# Designing a minibinder against a tail assembly chaperone

The target is a tail assembly chaperone with the sequence: MPYITTEGRALPMDKSFTHNNIKFASNWLRTAPAAAKEAQGITWVTPEEPPVVRAPVDREKSTAVMKAKDTAGKLLAQSDWMVIANVERSRVVAEDWATFRAAVIAEADRLEVAYVAAETYEDFDKIKPEWPLDPDQQASLDRIENAEEPKDGGV

The starting binder, which serves as the first template, is: SIAERDKRTLQEMMDALENGAMSPYDLLQALVSFVMKWERRTAGARGTEEEERDNREIIRMMRRLLKRIKRAMAAQ

Here is the predicted structure of the unmutated complex.
Amino acid sequence: MPYITTEGRALPMDKSFTHNNIKFASNWLRTAPAAAKEAQGITWVTPEEPPVVRAPVDREKSTAVMKAKDTAGKLLAQSDWMVIANVERSRVVAEDWATFRAAVIAEADRLEVAYVAAETYEDFDKIKPEWPLDPDQQASLDRIENAEEPKDGGV
Amino acid sequence: SIAERDKRTLQEMMDALENGAMSPYDLLQALVSFVMKWERRTAGARGTEEEERDNREIIRMMRRLLKRIKRAMAAQ
Repeated sequence: MPYITTEGRALPMDKSFTHNNIKFASNWLRTAPAAAKEAQGITWVTPEEPPVVRAPVDREKSTAVMKAKDTAGKLLAQSDWMVIANVERSRVVAEDWATFRAAVIAEADRLEVAYVAAETYEDFDKIKPEWPLDPDQQASLDRIENAEEPKDGGV
Repeated sequence: SIAERDKRTLQEMMDALENGAMSPYDLLQALVSFVMKWERRTAGARGTEEEERDNREIIRMMRRLLKRIKRAMAAQ
């Protein structure tokens, strides 16, 4: 990031330089107060960086829909065997897992509808995934929520 | 120590919720992953008095974070 003279000359950071017939130490730009730099006609100029080009919104939407379907597939995979067991062996799918699977599918559908409807980057950016917890995850949180607090004298 | 790392991780999640760096739903997923790993690591172990004290503090931090995540989700 450059310090620049009033003539537009960039000064080397961490090297000595000559300006206004004065030789400045290599650490002067880092240590001198702002007033001293201004008195010598030296100012900081933030370099212009090239703009970051964002993919077209239609491409971002398509990618997000694919990611939502992929995420749903990964969330369902751990319980797919339950559906197979139902079909092949007439084993009932546990209610909490059936509810979770339905919620995952519903969230993927919700996201696809929302992304398809988005027309601007602003519309797209406000769409946030709200994936459900599986029954094992919920059980872990329930255990933490229901843990007894230590007595004050124990601390 | 492992306990100090756990406390730091929970504090970073709390900070992310407060400053909006992560959504409450993403933080809920991160917290549940943390809780499940912590439970496996500490299952059945009986530790020193210091370890027991650290565990109680970690549980308090988990519960506080979960409560605030739920509040943030309800506010949306």

All structures and binding effects described here come from computation, not from measurement.

1. The predicted effect of binder mutations Y25L, V32I and E39I on affinity is strongly detrimental. In the template, Y25 lies against target E130, V32 rests on target Q137 and L141, and E39 forms a hydrogen bond to target S140 and a salt bridge to target R143. The variant cannot be placed reliably on the target, so its contacts cannot explain the loss. The template stays.

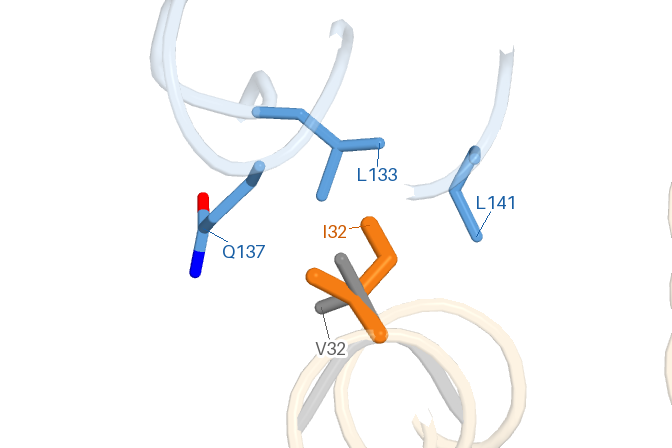
V32I near target L133, Q137 and L141, with the variant laid onto the template's pose, the old side chain gray, the new one orange and target residues blue. In every panel, a dashed line is a polar contact in that particular model; the text counts only contacts that most of the models share.

2. Following S23T and S33R, the target is expected to be bound about as well as by the template, which is kept. Neither serine has a steady partner. T23, in a loop, only grazes target K128, and R33 finds no lasting contact. Elsewhere, binder R56 stops packing against target P150, with no evident net cost.

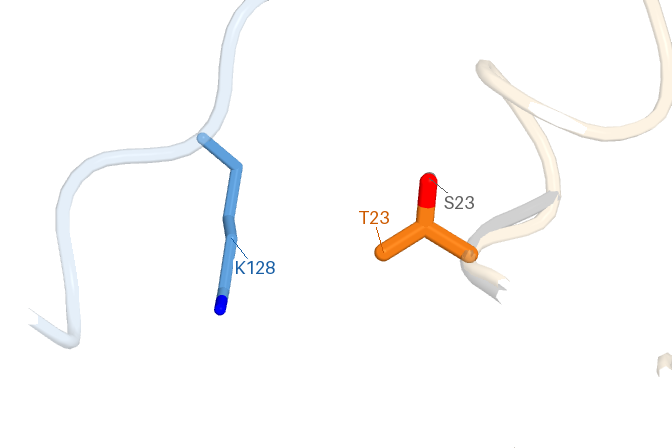
S23T beside target K128, with the old binder laid onto the new pose.

3. With Q29N and K70A, the modelled interface is about as good as the template's, and neither mutation is adopted. Q29 brushes target W131, P132, L133 and Q137, while the shorter asparagine brushes only L133. Alanine removes the salt bridge from K70 to target E145, which suggests that this charge pair contributes little.

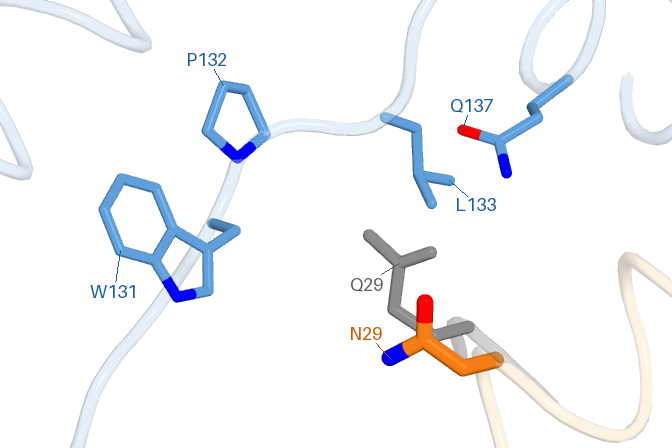
Q29N with target W131, P132, L133 and Q137.

4. The expected effect of L28F, Q29H and E39S is that binding gets neither stronger nor weaker, so the template stands. F28 keeps leucine's contact with target L133 and also reaches L141, while H29 hydrogen-bonds to the backbone of target W131. S39 gives up the glutamate's bonds to target S140 and R143. Gains at one end of the binder's second helix may offset a loss at the other.

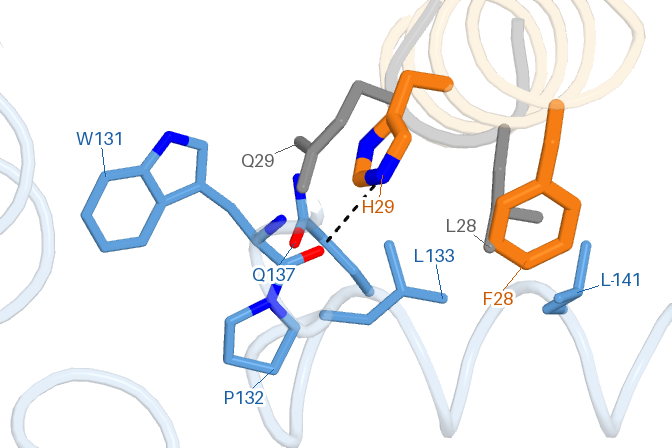
L28F and Q29H with target W131, L133, Q137 and L141.

5. The affinity of the R56S, K70N variant is estimated to be close to that of the template, which remains. In the binder's third helix, S56 still meets target P150 but lacks arginine's hydrogen bond to the backbone of target G154. N70 only skims target E145, so the salt bridge there again appears dispensable.

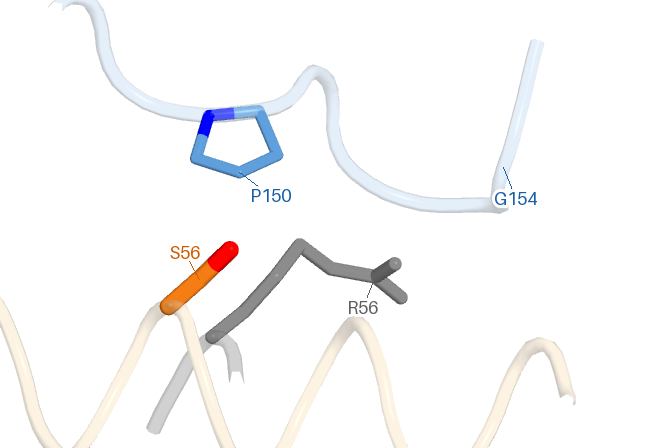
R56S with target P150 and G154.

6. For E39R and R63P, the predicted outcome is a loss of affinity, and both are discarded. R39 puts a positive charge beside target R143, where there was a salt bridge. Binder R63 bonds to the target backbone at I144, E145 and A147 and pairs with E149, whereas proline hardly reaches I144. Charge repulsion, lost bonds and proline's tendency to disrupt a helix could all contribute.

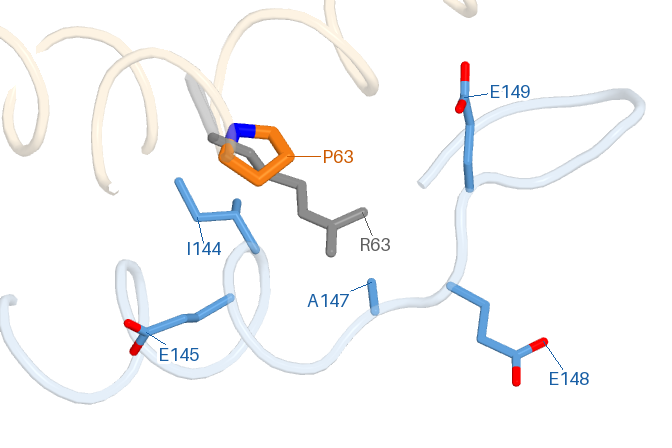
R63P with target I144, E145, A147 and E149.

7. The computed effect of E39A, R56E and R60E on affinity is detrimental, and the template is unchanged. None of the new residues holds a contact, so their predecessors' links to target S140, R143, P150 and G154 disappear. Binder R63 also loses its salt bridge to target E149. The added negative charge may be poorly suited to this acidic stretch of the target.

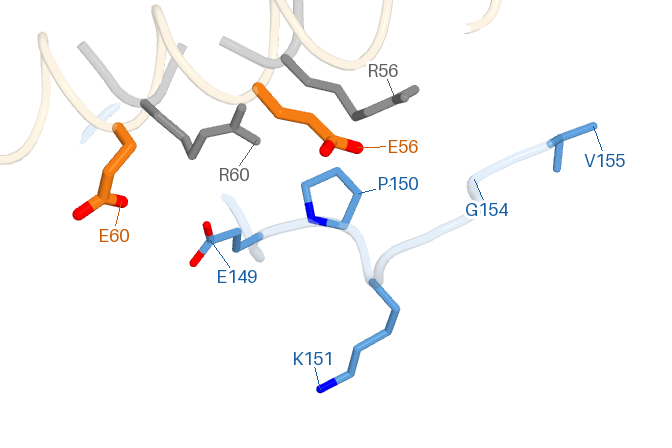
R56E and R60E with target E149, P150, K151 and G154.

8. Following V32F, R56A and I59V, the target is predicted to be bound less well than by the template, which is retained. F32 trades target L141 for S140, A56 loses target P150 and G154, and position 59 stays marginal. Despite new contacts nearby, binder V35 leaves target S140 and binder M36 leaves target D136 and Q137. The bulky ring may be crowding out its neighbours.

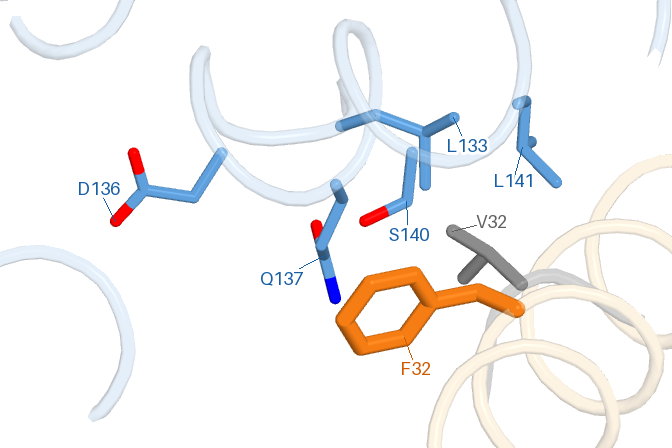
V32F with target D136, Q137, S140 and L141.

9. With Y25W, Q29H and R71E, the modelled interface is better than the template's, and this variant becomes the template. W25 keeps the contact with target E130 and adds W131. Where glutamine made only glancing contacts, H29 hydrogen-bonds to the backbone of target W131 and sets its ring against W131 and L133. Position 71 has no steady partner before or after. A closer fit to this target loop probably explains the gain, though no single mutation can be credited.

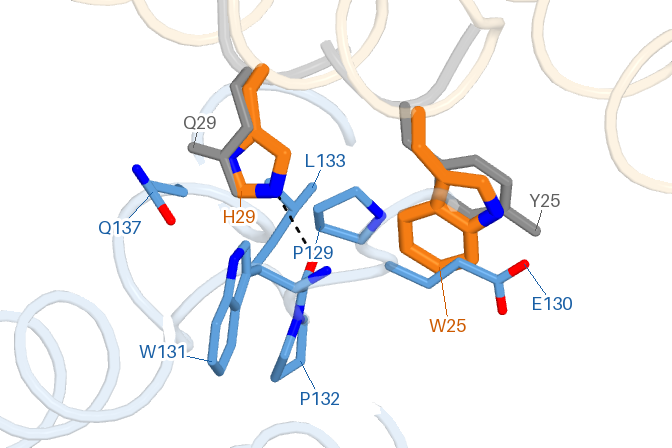
Q29H and Y25W with target E130, W131, P132 and L133.

10. A21D, S23T and M73K are expected to make binding neither stronger nor weaker, and they are not carried forward. Binder positions 21 and 23 lie in a loop and position 73 in the third helix. None engages the target steadily in either design, which plausibly explains why the new charges are tolerated.

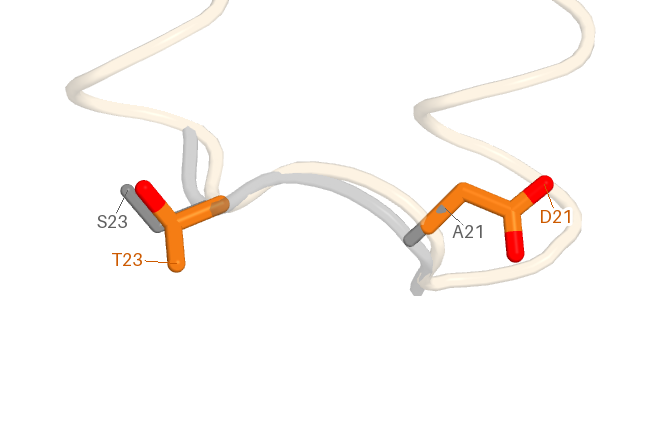
S23T and A21D, with no target residue near enough to draw.

11. The affinity of the W25Y, E39D, L66R variant is estimated to be lower than the template's, so it is dropped. Y25 loses target W131, and the shorter D39 still pairs with target R143 but misses S140. R66 stays against target L141 and forms salt bridges to D142 and E145, while binder K70 loses its own bridge to E145. The new charge pairs apparently do not make up for what is lost.

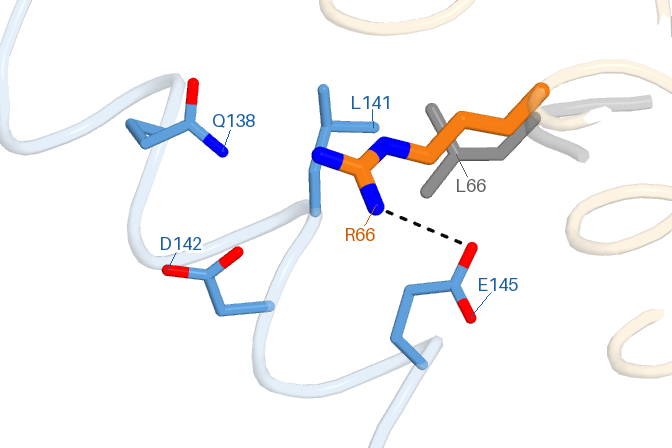
L66R with target Q138, L141, D142 and E145.

12. For H29M, E39T and Q76K, the prediction is a loss of affinity, and the template holds. Methionine cannot supply histidine's hydrogen bond to the backbone of target W131 and sits only loosely by target L133 and Q137. T39 engages neither S140 nor R143 of the target. The terminal K76 gives up just a faint touch on target E130, so the other two mutations are the likelier causes.

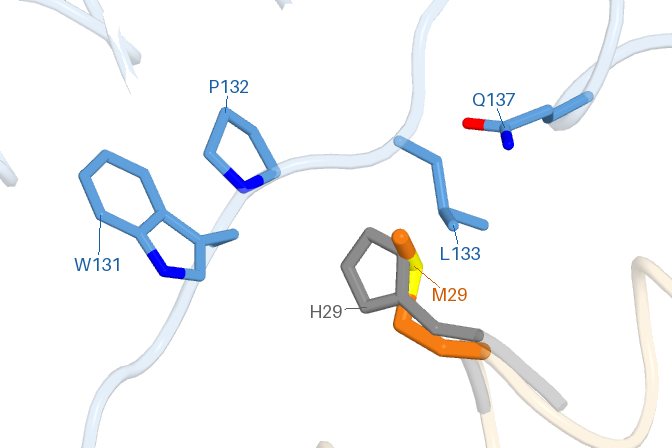
H29M with target W131, P132, L133 and Q137.

13. The predicted effect of M62W and R63Q on affinity is detrimental, and neither is kept. M62 rests on target I144, which the larger tryptophan scarcely meets. Q63 lies against target E149 but lacks arginine's salt bridge to it and its bonds to the target backbone at I144 and A147. Binder E39 also loses its hydrogen bond to target S140. A poorer fit around target I144 is a reasonable explanation.

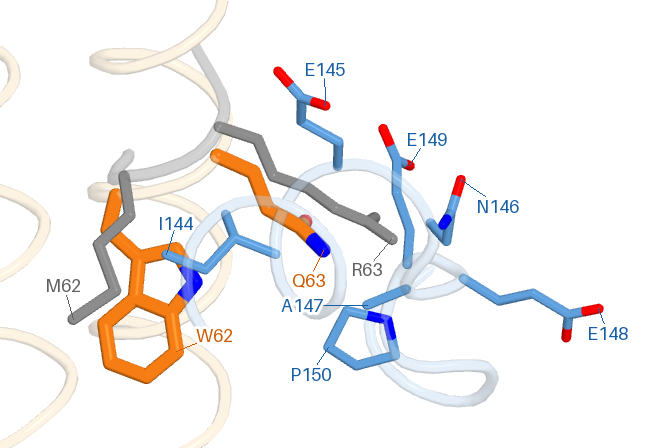
R63Q and M62W with target I144, A147 and E149.

14. Following E39F, I59F and R63E, the target is expected to be bound far less well than by the template, which stays. F39 lies on target R143 and I144, and F59 spreads over target I144, A147, E149 and P150. However, the hydrogen bonds and salt bridges of binder E39 and R63 vanish, and the binder shifts position. Added nonpolar contact seems a poor substitute for these polar links.

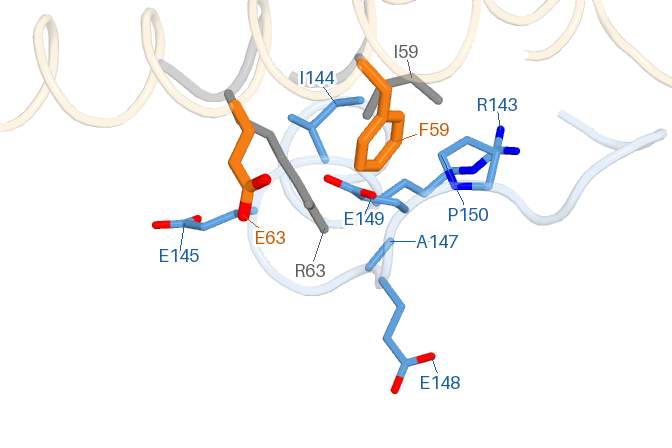
R63E and I59F with target I144, A147, E149 and P150.

15. With W25N and D26A, the modelled interface improves on the template's, and both mutations enter the template. N25 still lies against target E130, and it replaces tryptophan's packing on target W131 with a hydrogen bond to that residue's backbone. Position 26 makes no steady contact either way. The new bond may help, as may removing a negative charge near an acidic target, but the trial does not separate the two.

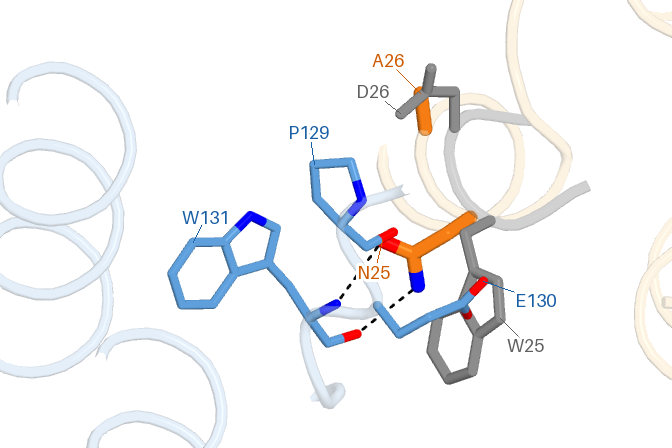
W25N and D26A with target P129, E130 and W131.

16. The expected effect of V32Y, E39D and K70S is that binding gets weaker, so the variant is set aside. Y32 adds target S140 to valine's contacts, but binder H29, V35 and M36 lose their packing on target W131, S140 and Q137, respectively. D39 and S70 form no salt bridges. Crowding at position 32 and the shortened acid at 39 are both plausible causes.

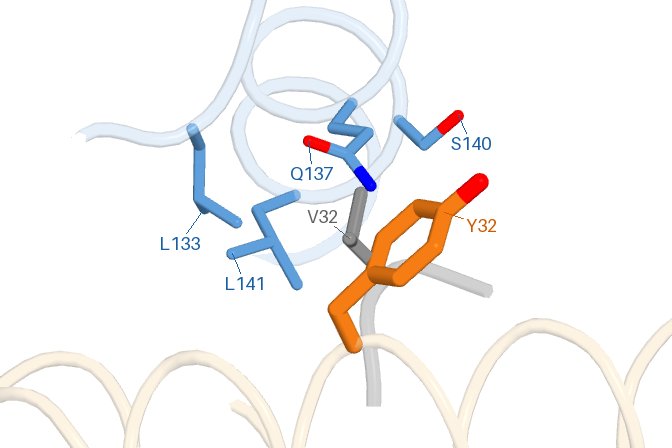
V32Y with target L133, Q137, S140 and L141.

17. The affinity of the N25R, V32L, M36Q variant is estimated to be far lower than that of the template, which is kept. R25 loses the bond to the backbone of target W131. L32 extends to target L133 and S140 as binder V35 leaves S140. Q36 exchanges methionine's packing on target D136 and Q137 for a bond to the D136 backbone. Several disturbances along one helix may add up.

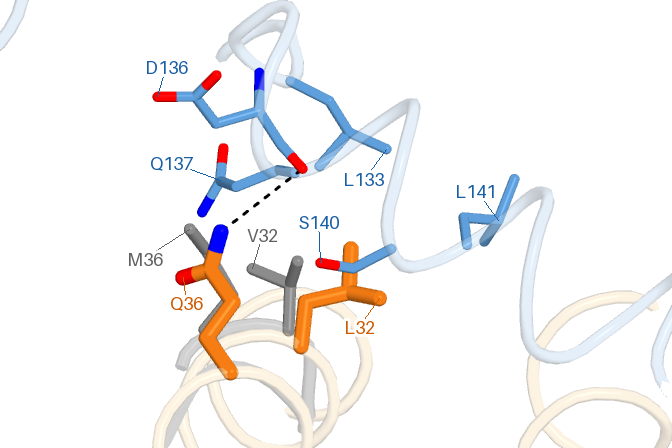
V32L and M36Q with target L133, D136, Q137, S140 and L141.

18. For L28I and V32I, the predicted outcome is a loss of affinity, and the template is unchanged. Both residues keep their old partners, with I28 adding target L141 and I32 adding target S140. Once more, binder V35 loses S140. Even one extra methyl group may be too much at position 32, although the altered branching at 28 could share the responsibility.

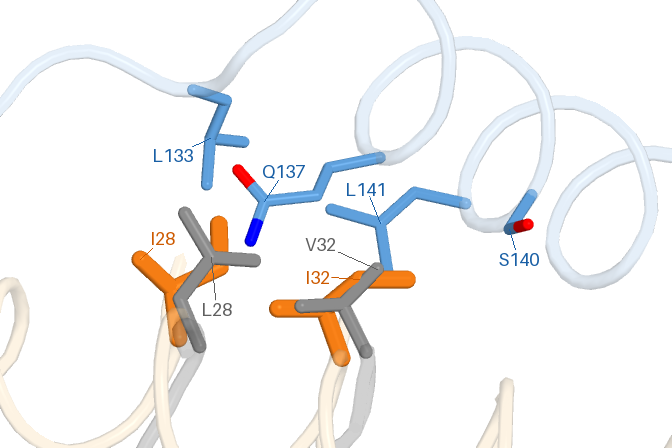
V32I and L28I with target L133, Q137, S140 and L141.

19. The computed effect of M36H, M62N and K70N on affinity is strongly detrimental, and none is adopted. H36 loses target D136 and Q137, N62 hardly meets target I144, and N70 lacks the bridge to target E145. Binder E39 also loses its bond to target S140. Since K70N is tolerated in trial 5, replacing the two flexible, nonpolar methionines with polar residues is the more probable cause.

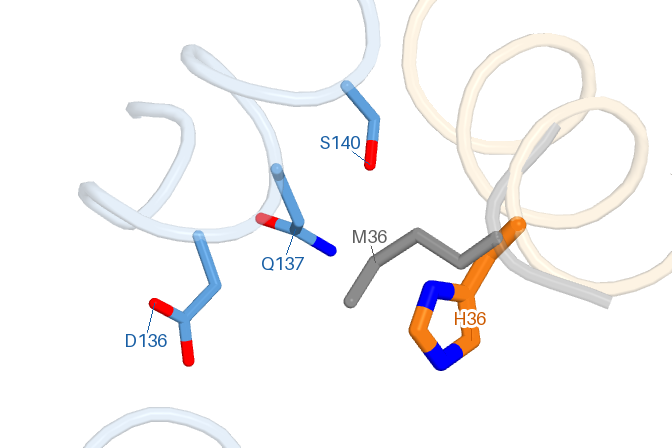
M36H with target D136, Q137 and S140.

The best design is the template from trial 15. It carries Y25N, D26A, Q29H and R71E relative to the starting binder and is predicted to bind far better, with a confidently modelled interface.

Its sequence is: SIAERDKRTLQEMMDALENGAMSPNALLHALVSFVMKWERRTAGARGTEEEERDNREIIRMMRRLLKRIKEAMAAQ

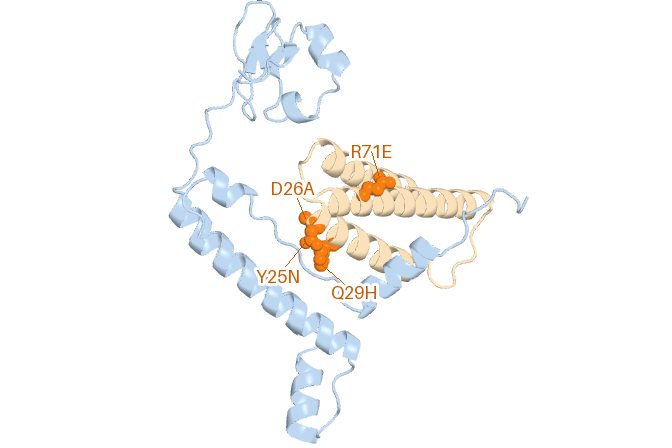
The final complex, with the target pale blue, the binder pale orange and side chains that differ from the start shown as orange spheres.

The predictions favor a binder that offers hydrogen bonds to the target backbone at W131. Asparagine at binder position 25 and histidine at 29 both do so, while together packing on target E130, W131 and L133. Both improvements involve this loop, although each comes from a group of mutations.

Along the target's helix and the loop leading into it, the predictions favor nonpolar side chains of moderate size. Binder L28 meets target L133, V32 meets Q137 and L141, V35 meets S140 and I144, M36 meets D136 and Q137, M62 meets I144, and L66 meets L141 and E145. Position 32 seems best left as valine, since every variant with a larger residue there fares worse, though always alongside other mutations.

Two charged binder residues are also favored: glutamate at 39, long enough to reach both S140 and R143 of the target, and arginine at 63, which in the final design lies on target I144 and bonds to the A147 backbone. Every variant that replaces either is predicted to bind less well, except the one containing E39S, where other gains may compensate. Binder R56 and K70 appear more tolerant of change. The predictions argue against added bulk at 32, polar replacements for the interface methionines, and charge reversal or loss of the polar bonds at 39 and 63, even when a variant gains contacts elsewhere.